The target is a variant SH3 domain-containing protein from Xanthomonadales.

Target sequence: MMARLLRDYRRTYADPVRFASGERVTLGARDGEWPQFIWATDAGGRSGWVHERYLDTTTGTTASAVRDYSALELDANAGERVRLIEEAGGWYWVENECGAQGWLPARDLSMEQERGDA

Starting binder: RELSPEERERRIRRMTRRIARDLRRQAGLEFSEEDIEELVRIIREKHPHLFDHEEPSPLPNAGINVALEFIRAR

All structures here are computer models of the binder with its target, and the binding outcomes are predictions drawn from them, not measurements.

## Variant 1: N61L

N61L appears, in the model, to impair binding severely. Binder N61, in helix 3, lies against target G48 and W49 and hydrogen-bonds to the W49 backbone. With leucine, no reliable complex emerges. A hydrocarbon side chain cannot form hydrogen bonds, which may explain the loss. The starting design remains the current lead.

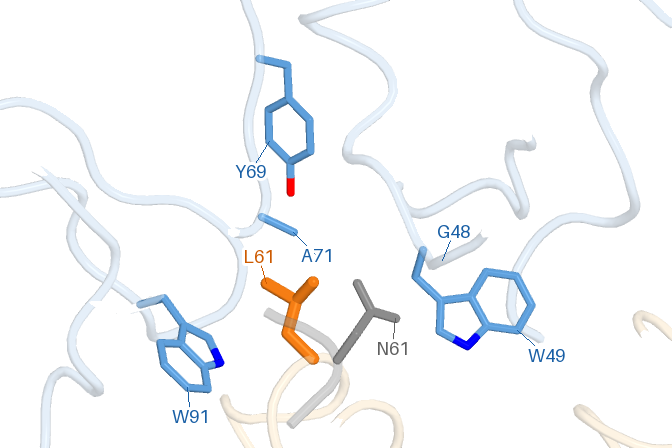
N61L near target G48 and W49, with the old side chain gray, the new one orange and target residues blue. Dashes in these pictures mark polar contacts in a single prediction; some don't hold up in repeat predictions, and the text doesn't count them.

## Variant 2: H47F/P58K/L68M

The H47F/P58K/L68M variant is predicted to bind far more strongly and becomes the current lead. In the binder's loop, P58 touched target W34 and W49. Lysine keeps both, reaches D31, F37 and G89, and hydrogen-bonds through its backbone to G89 and W91. Its long chain suits aromatic neighbours, and unlike proline it has a backbone NH to donate.

Binder F47 settles against target T12, which histidine only grazed, while position 68 makes no lasting contact before or after. P58K changes the most contacts, but its contribution is not isolated.

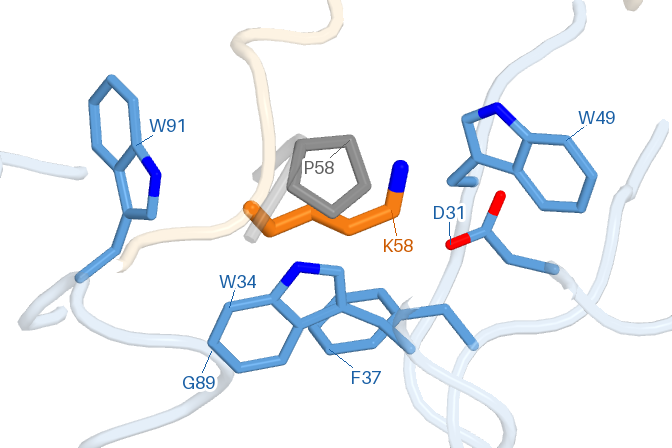
P58K among target D31, W34, F37, W49, G89 and W91.

## Variant 3: K46E/E55I/E69D

The predicted affinity of K46E/E55I/E69D trails that of the current lead. In binder helix 2, position 46 loses its packing and backbone hydrogen bond with target T12. In the loop, I55 still touches target R107 but lacks the charge for glutamate's salt bridge. Binder D69 preserves the contacts with target Y13, so the first two edits are the likelier causes.

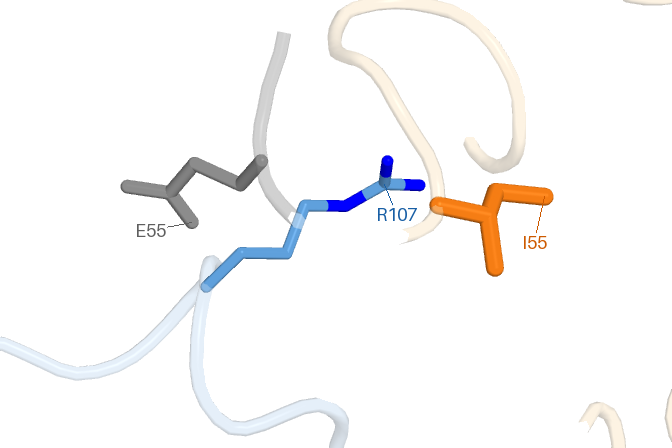
E55I beside target R107, with the old binder overlaid on the new pose.

## Variant 4: K46L/P60K/N61Y

If K46L/P60K/N61Y is introduced, binding is expected to fall sharply. The edits replace the binder residues that meet target T12, W91 and the G48–W49 strand, respectively. The variant cannot be placed with confidence, so blame is hard to assign, though tyrosine may be too bulky for the asparagine's site.

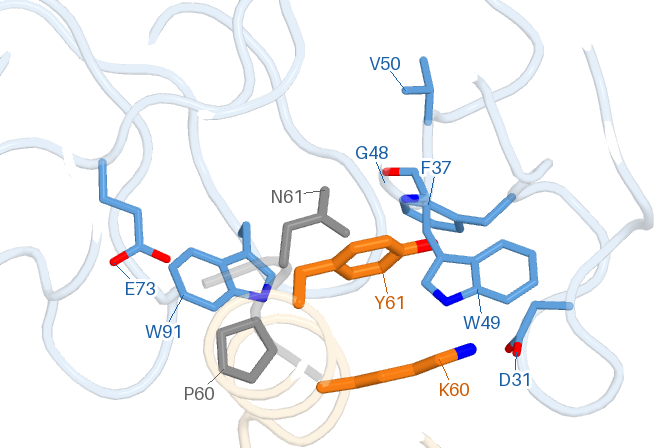
N61Y and P60K overlaid on the earlier pose, near target G48, W49 and W91.

## Variant 5: L23M

The computed outcome of L23M is a large loss of binding. Binder L23, in helix 1, rests against target W39, and methionine yields no dependable pose. Both side chains are hydrophobic, which suggests that leucine's particular shape matters here.

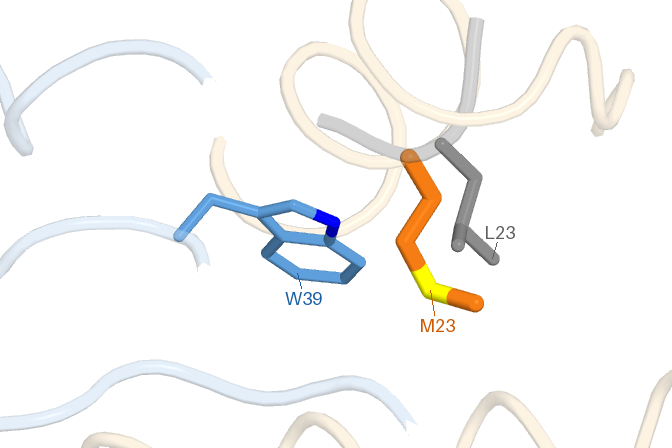
L23M beside target W39.

## Variant 6: L23I/E55D/K58L

With L23I/E55D/K58L, the modelled interaction is strongly disfavoured. Isoleucine moves the branch point of the side chain facing target W39, aspartate shortens the reach toward target R107, and leucine removes the long, charged chain beside target D31. Any of these could matter, and the pose is too uncertain to say which.

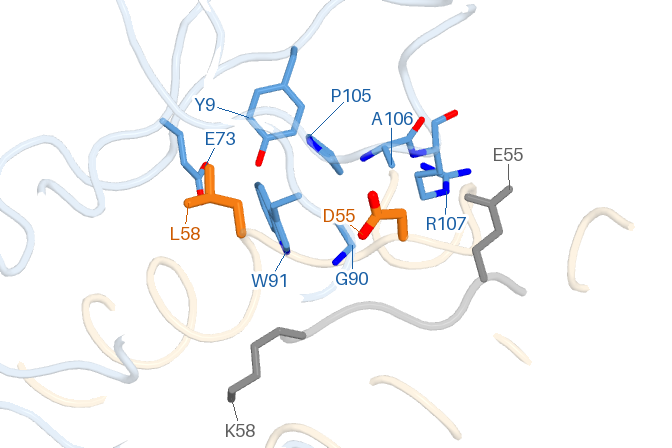
K58L and E55D overlaid on the earlier pose, near target W91 and R107.

## Variant 7: Q26S/S57L/K58L

Q26S/S57L/K58L appears to weaken predicted binding greatly. Binder Q26, in helix 1, touches target W39 and hydrogen-bonds to the backbone of A29, a span serine may be too short to cover. In the loop, S57L adds bulk beside target G90, and K58L again removes the well-connected lysine. No trustworthy complex is available to separate these effects.

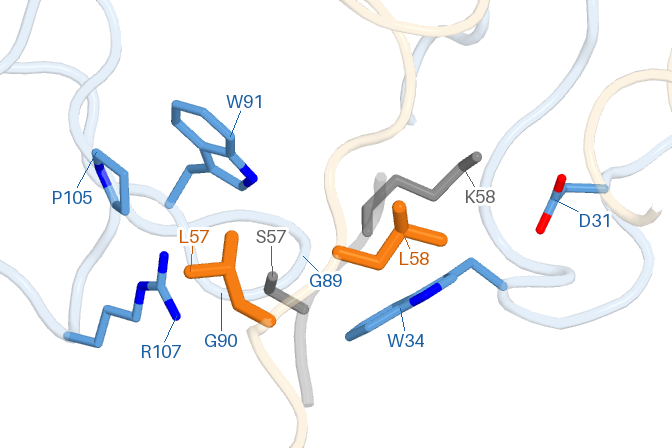
K58L and S57L near target D31, W34, G89 and G90.

## Variant 8: L59Y

The L59Y variant is predicted to bind more strongly and becomes the current lead. Binder L59, in the loop, had no persistent contact in the previous lead. Tyrosine both lies against target W49 and hydrogen-bonds to it, so a ring with a polar tip seems well suited to this tryptophan. Elsewhere, binder R21 gains a salt bridge with target E33, and binder N61 reaches target A71.

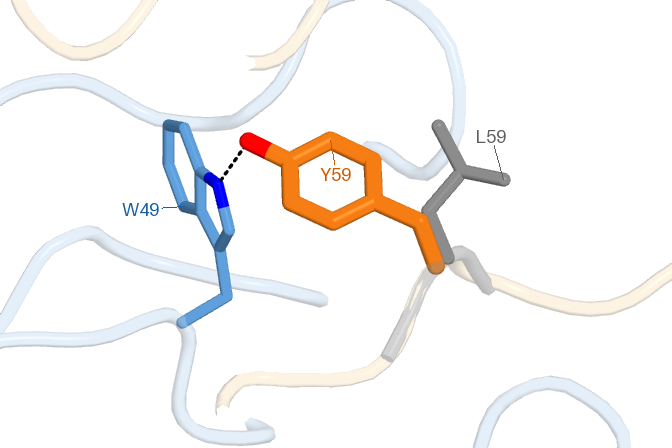
L59Y beside target W49.

## Variant 9: P60A

The computed affinity of P60A falls far below that of the current lead. Binder P60 sits against target W91, whereas alanine loses that contact and only brushes W49. Proline rings fit well against aromatic faces and also stiffen loops, and either role could be missed. The binder's salt bridge to target E33 and backbone hydrogen bond to T12 disappear as well.

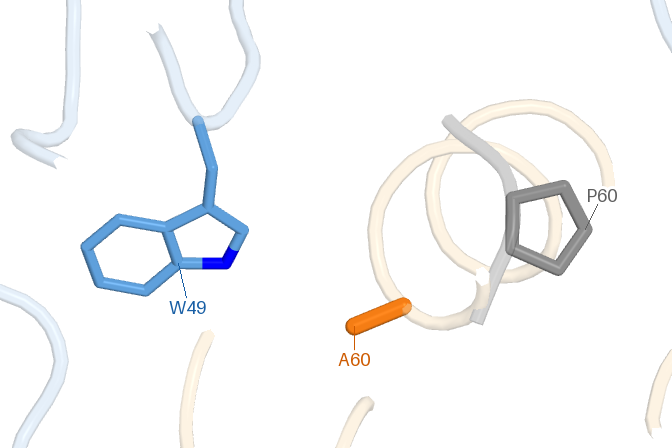
P60A near target W49, with the old binder overlaid on the new pose.

## Variant 10: R18H

If R18H is introduced, predicted binding stays about the same. Binder R18, in helix 1, formed salt bridges with target D31 and E33 in the starting design, but in the current lead it only skims E33. Histidine does likewise, so there seems to be little to lose. The edit is not kept.

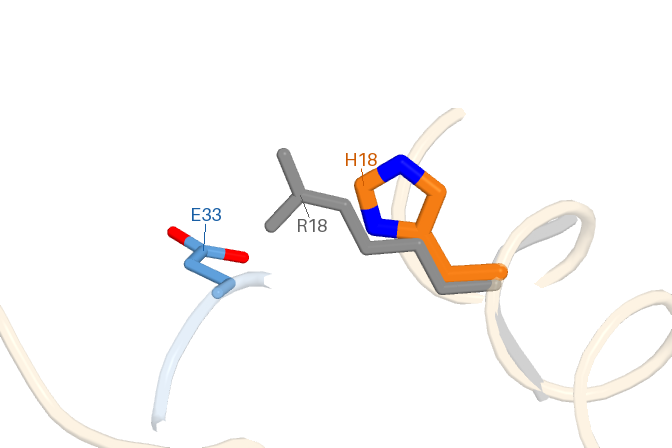
R18H near target E33.

## Variant 11: A27E/G63L/I64V

The modelled outcome of A27E/G63L/I64V is improved binding, and it becomes the current lead. Binder A27, in helix 1, made no lasting contact. Glutamate reaches target W39 and hydrogen-bonds to both it and S47, whose indole NH and hydroxyl are natural partners for a carboxylate.

In binder helix 3, V64 keeps isoleucine's contact with target W39, and M68 now joins it. L63 has no regular target contact, though replacing glycine may steady the helix. The gain belongs to the three edits together.

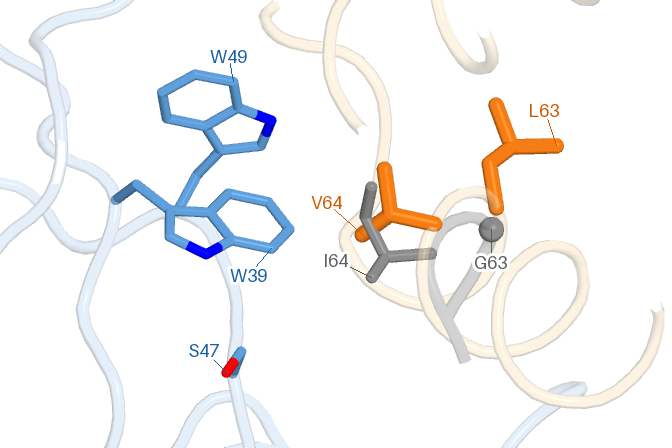
I64V and G63L near target W39, S47 and W49.

## Variant 12: L23Q/E27D/V64T

With L23Q/E27D/V64T, binding is expected to be strongly disfavoured. All three binder positions face target W39. Q23 hardly reaches the ring, and the shorter D27 loses the hydrogen bonds to target W39 and S47, while T64 stays in contact. The tryptophan is left less well covered, a plausible cause of the loss.

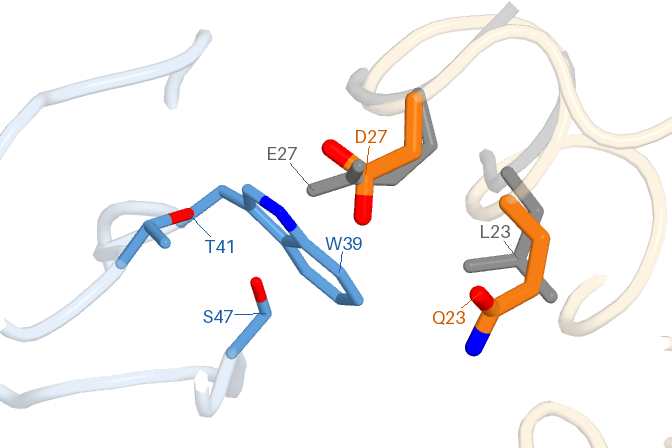
E27D and L23Q near target W39, T41 and S47.

## Variant 13: R25M

R25M appears to have essentially no effect on predicted binding. Binder R25, in helix 1, makes only glancing contact with target A29 and R30, and methionine makes none that persists. The position seems peripheral, and the current lead stands.

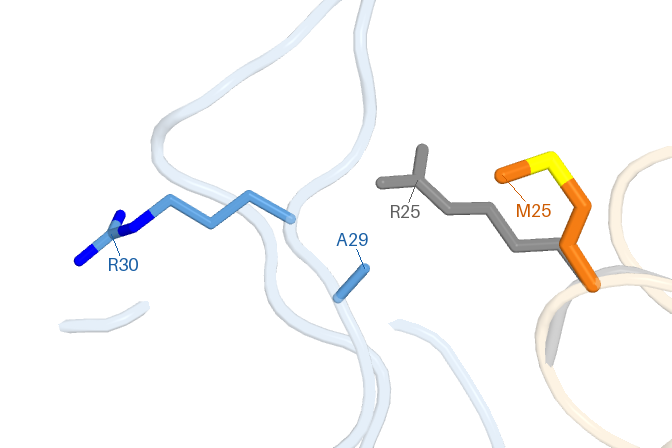
R25M near target A29 and R30.

## Variant 14: R25E/N61Q/V64E

The R25E/N61Q/V64E variant is predicted to bind far less strongly, with no credible pose. Binder position 25 tolerated methionine, so suspicion falls mainly on helix 3. Glutamine may be too long to reproduce N61's hydrogen bond to the target W49 backbone, and V64E puts a charge where a hydrophobic side chain met target W39.

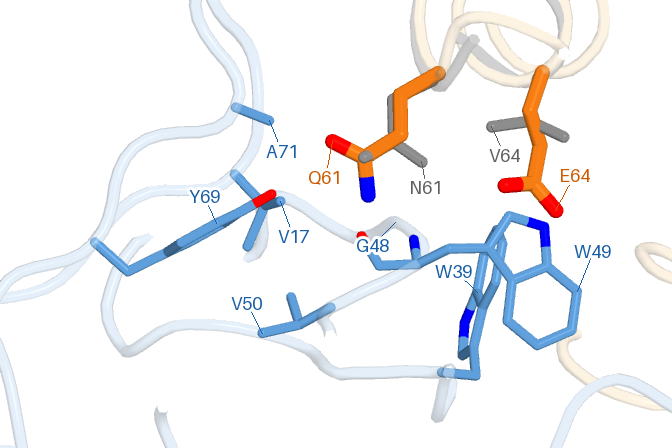
N61Q and V64E overlaid on the earlier pose, near target W39, G48 and W49.

## Variant 15: E27N/K46Y/F47Y

The expected affinity of E27N/K46Y/F47Y lies well below that of the current lead. Binder N27 keeps the hydrogen bonds to target W39 and S47, and Y46 still touches target T12. Binder Y47, however, leaves T12 to hydrogen-bond with target E73. Elsewhere, binder Q26 and N65 lose packing while D22 and L50 gain contacts. The interface rearranges, but these exchanges do not clearly explain so large a loss.

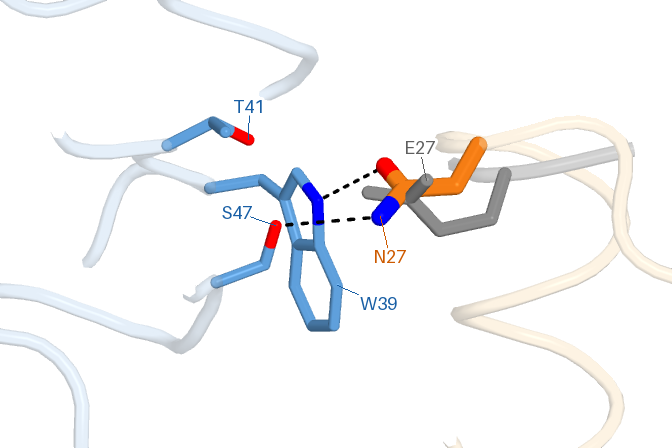
E27N near target W39, T41 and S47.

## Variant 16: R25M/A62K/N65H

If R25M/A62K/N65H is introduced, computed binding drops steeply. R25M was neutral alone, which points to the two edits in binder helix 3. H65 retains asparagine's contact with target Y13. Where A62 made only faint contacts, lysine gains a hydrogen bond to target Y9 and a salt bridge with E73. Yet the binder loses packing at target T12, W49 and G89, so accommodating the larger side chains may cost more than the new bonds return.

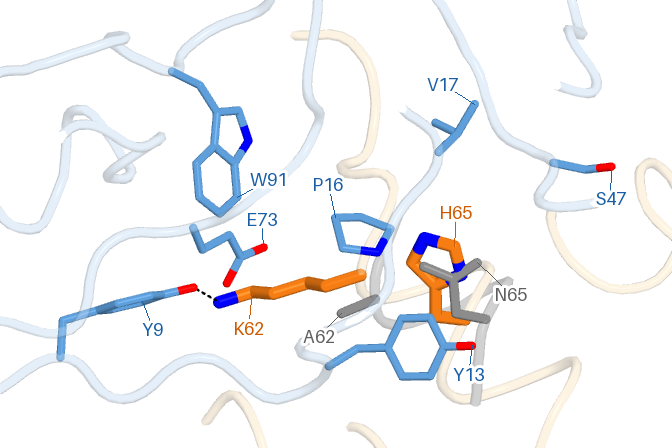
A62K and N65H near target Y9, Y13 and E73.

## Variant 17: E27Q/H53W/N61T

The predicted outcome of E27Q/H53W/N61T is weaker binding. Binder Q27 still touches target W39 but loses the hydrogen bonds to it and S47. In the loop, W53 contacts target R7 and R107 but gives up histidine's hydrogen bond to R107. Binder T61 preserves the bond to the target W49 backbone while losing packing against G48 and W49. Each edit sacrifices something, and none is isolated.

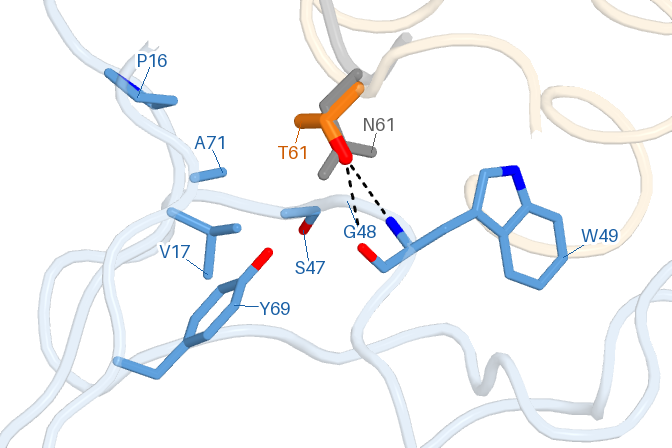
N61T near target G48, W49 and A71.

## What the predictions favor

The best design is variant 11, which carries A27E/H47F/P58K/L59Y/G63L/I64V/L68M. It has a confidently modelled interface and is predicted to bind far better than the start.

Final binder: RELSPEERERRIRRMTRRIARDLRRQEGLEFSEEDIEELVRIIREKFPHLFDHEEPSKYPNALVNVAMEFIRAR

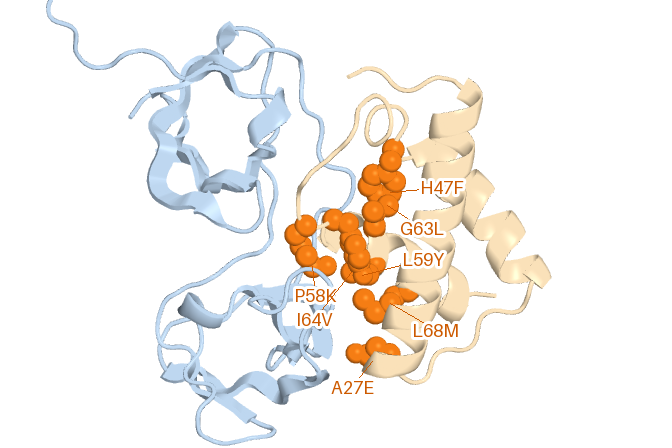
The final complex, with the target pale blue, the binder pale orange and the side chains that differ from the start as orange spheres.

The predictions favor a binder that covers the target's tryptophans closely. Around target W39, they favor leucine at binder position 23 and hydrophobic side chains at 64 and 68, edged by Q26 and a glutamate at 27 that also reaches target S47.

Around target W34, W49 and W91, they favor the binder's K58–Y59–P60–N61 segment: a long lysine that pairs with target D31, a hydrogen-bonding aromatic, a proline against W91, and a compact polar residue bonded to the W49 backbone. Binder F47 at target T12, N65 at Y13, and H53 and E55 at R107 complete the interface, while binder positions 18 and 25 each tolerate a substitution.

The clearest edits to avoid are L23M, P60A and N61L, each predicted to be very costly alone. Combined edits also argue against removing K58, making positions 23 or 64 polar, and adding bulk at 62 and 65 for the sake of new polar bonds when existing packing is lost in exchange.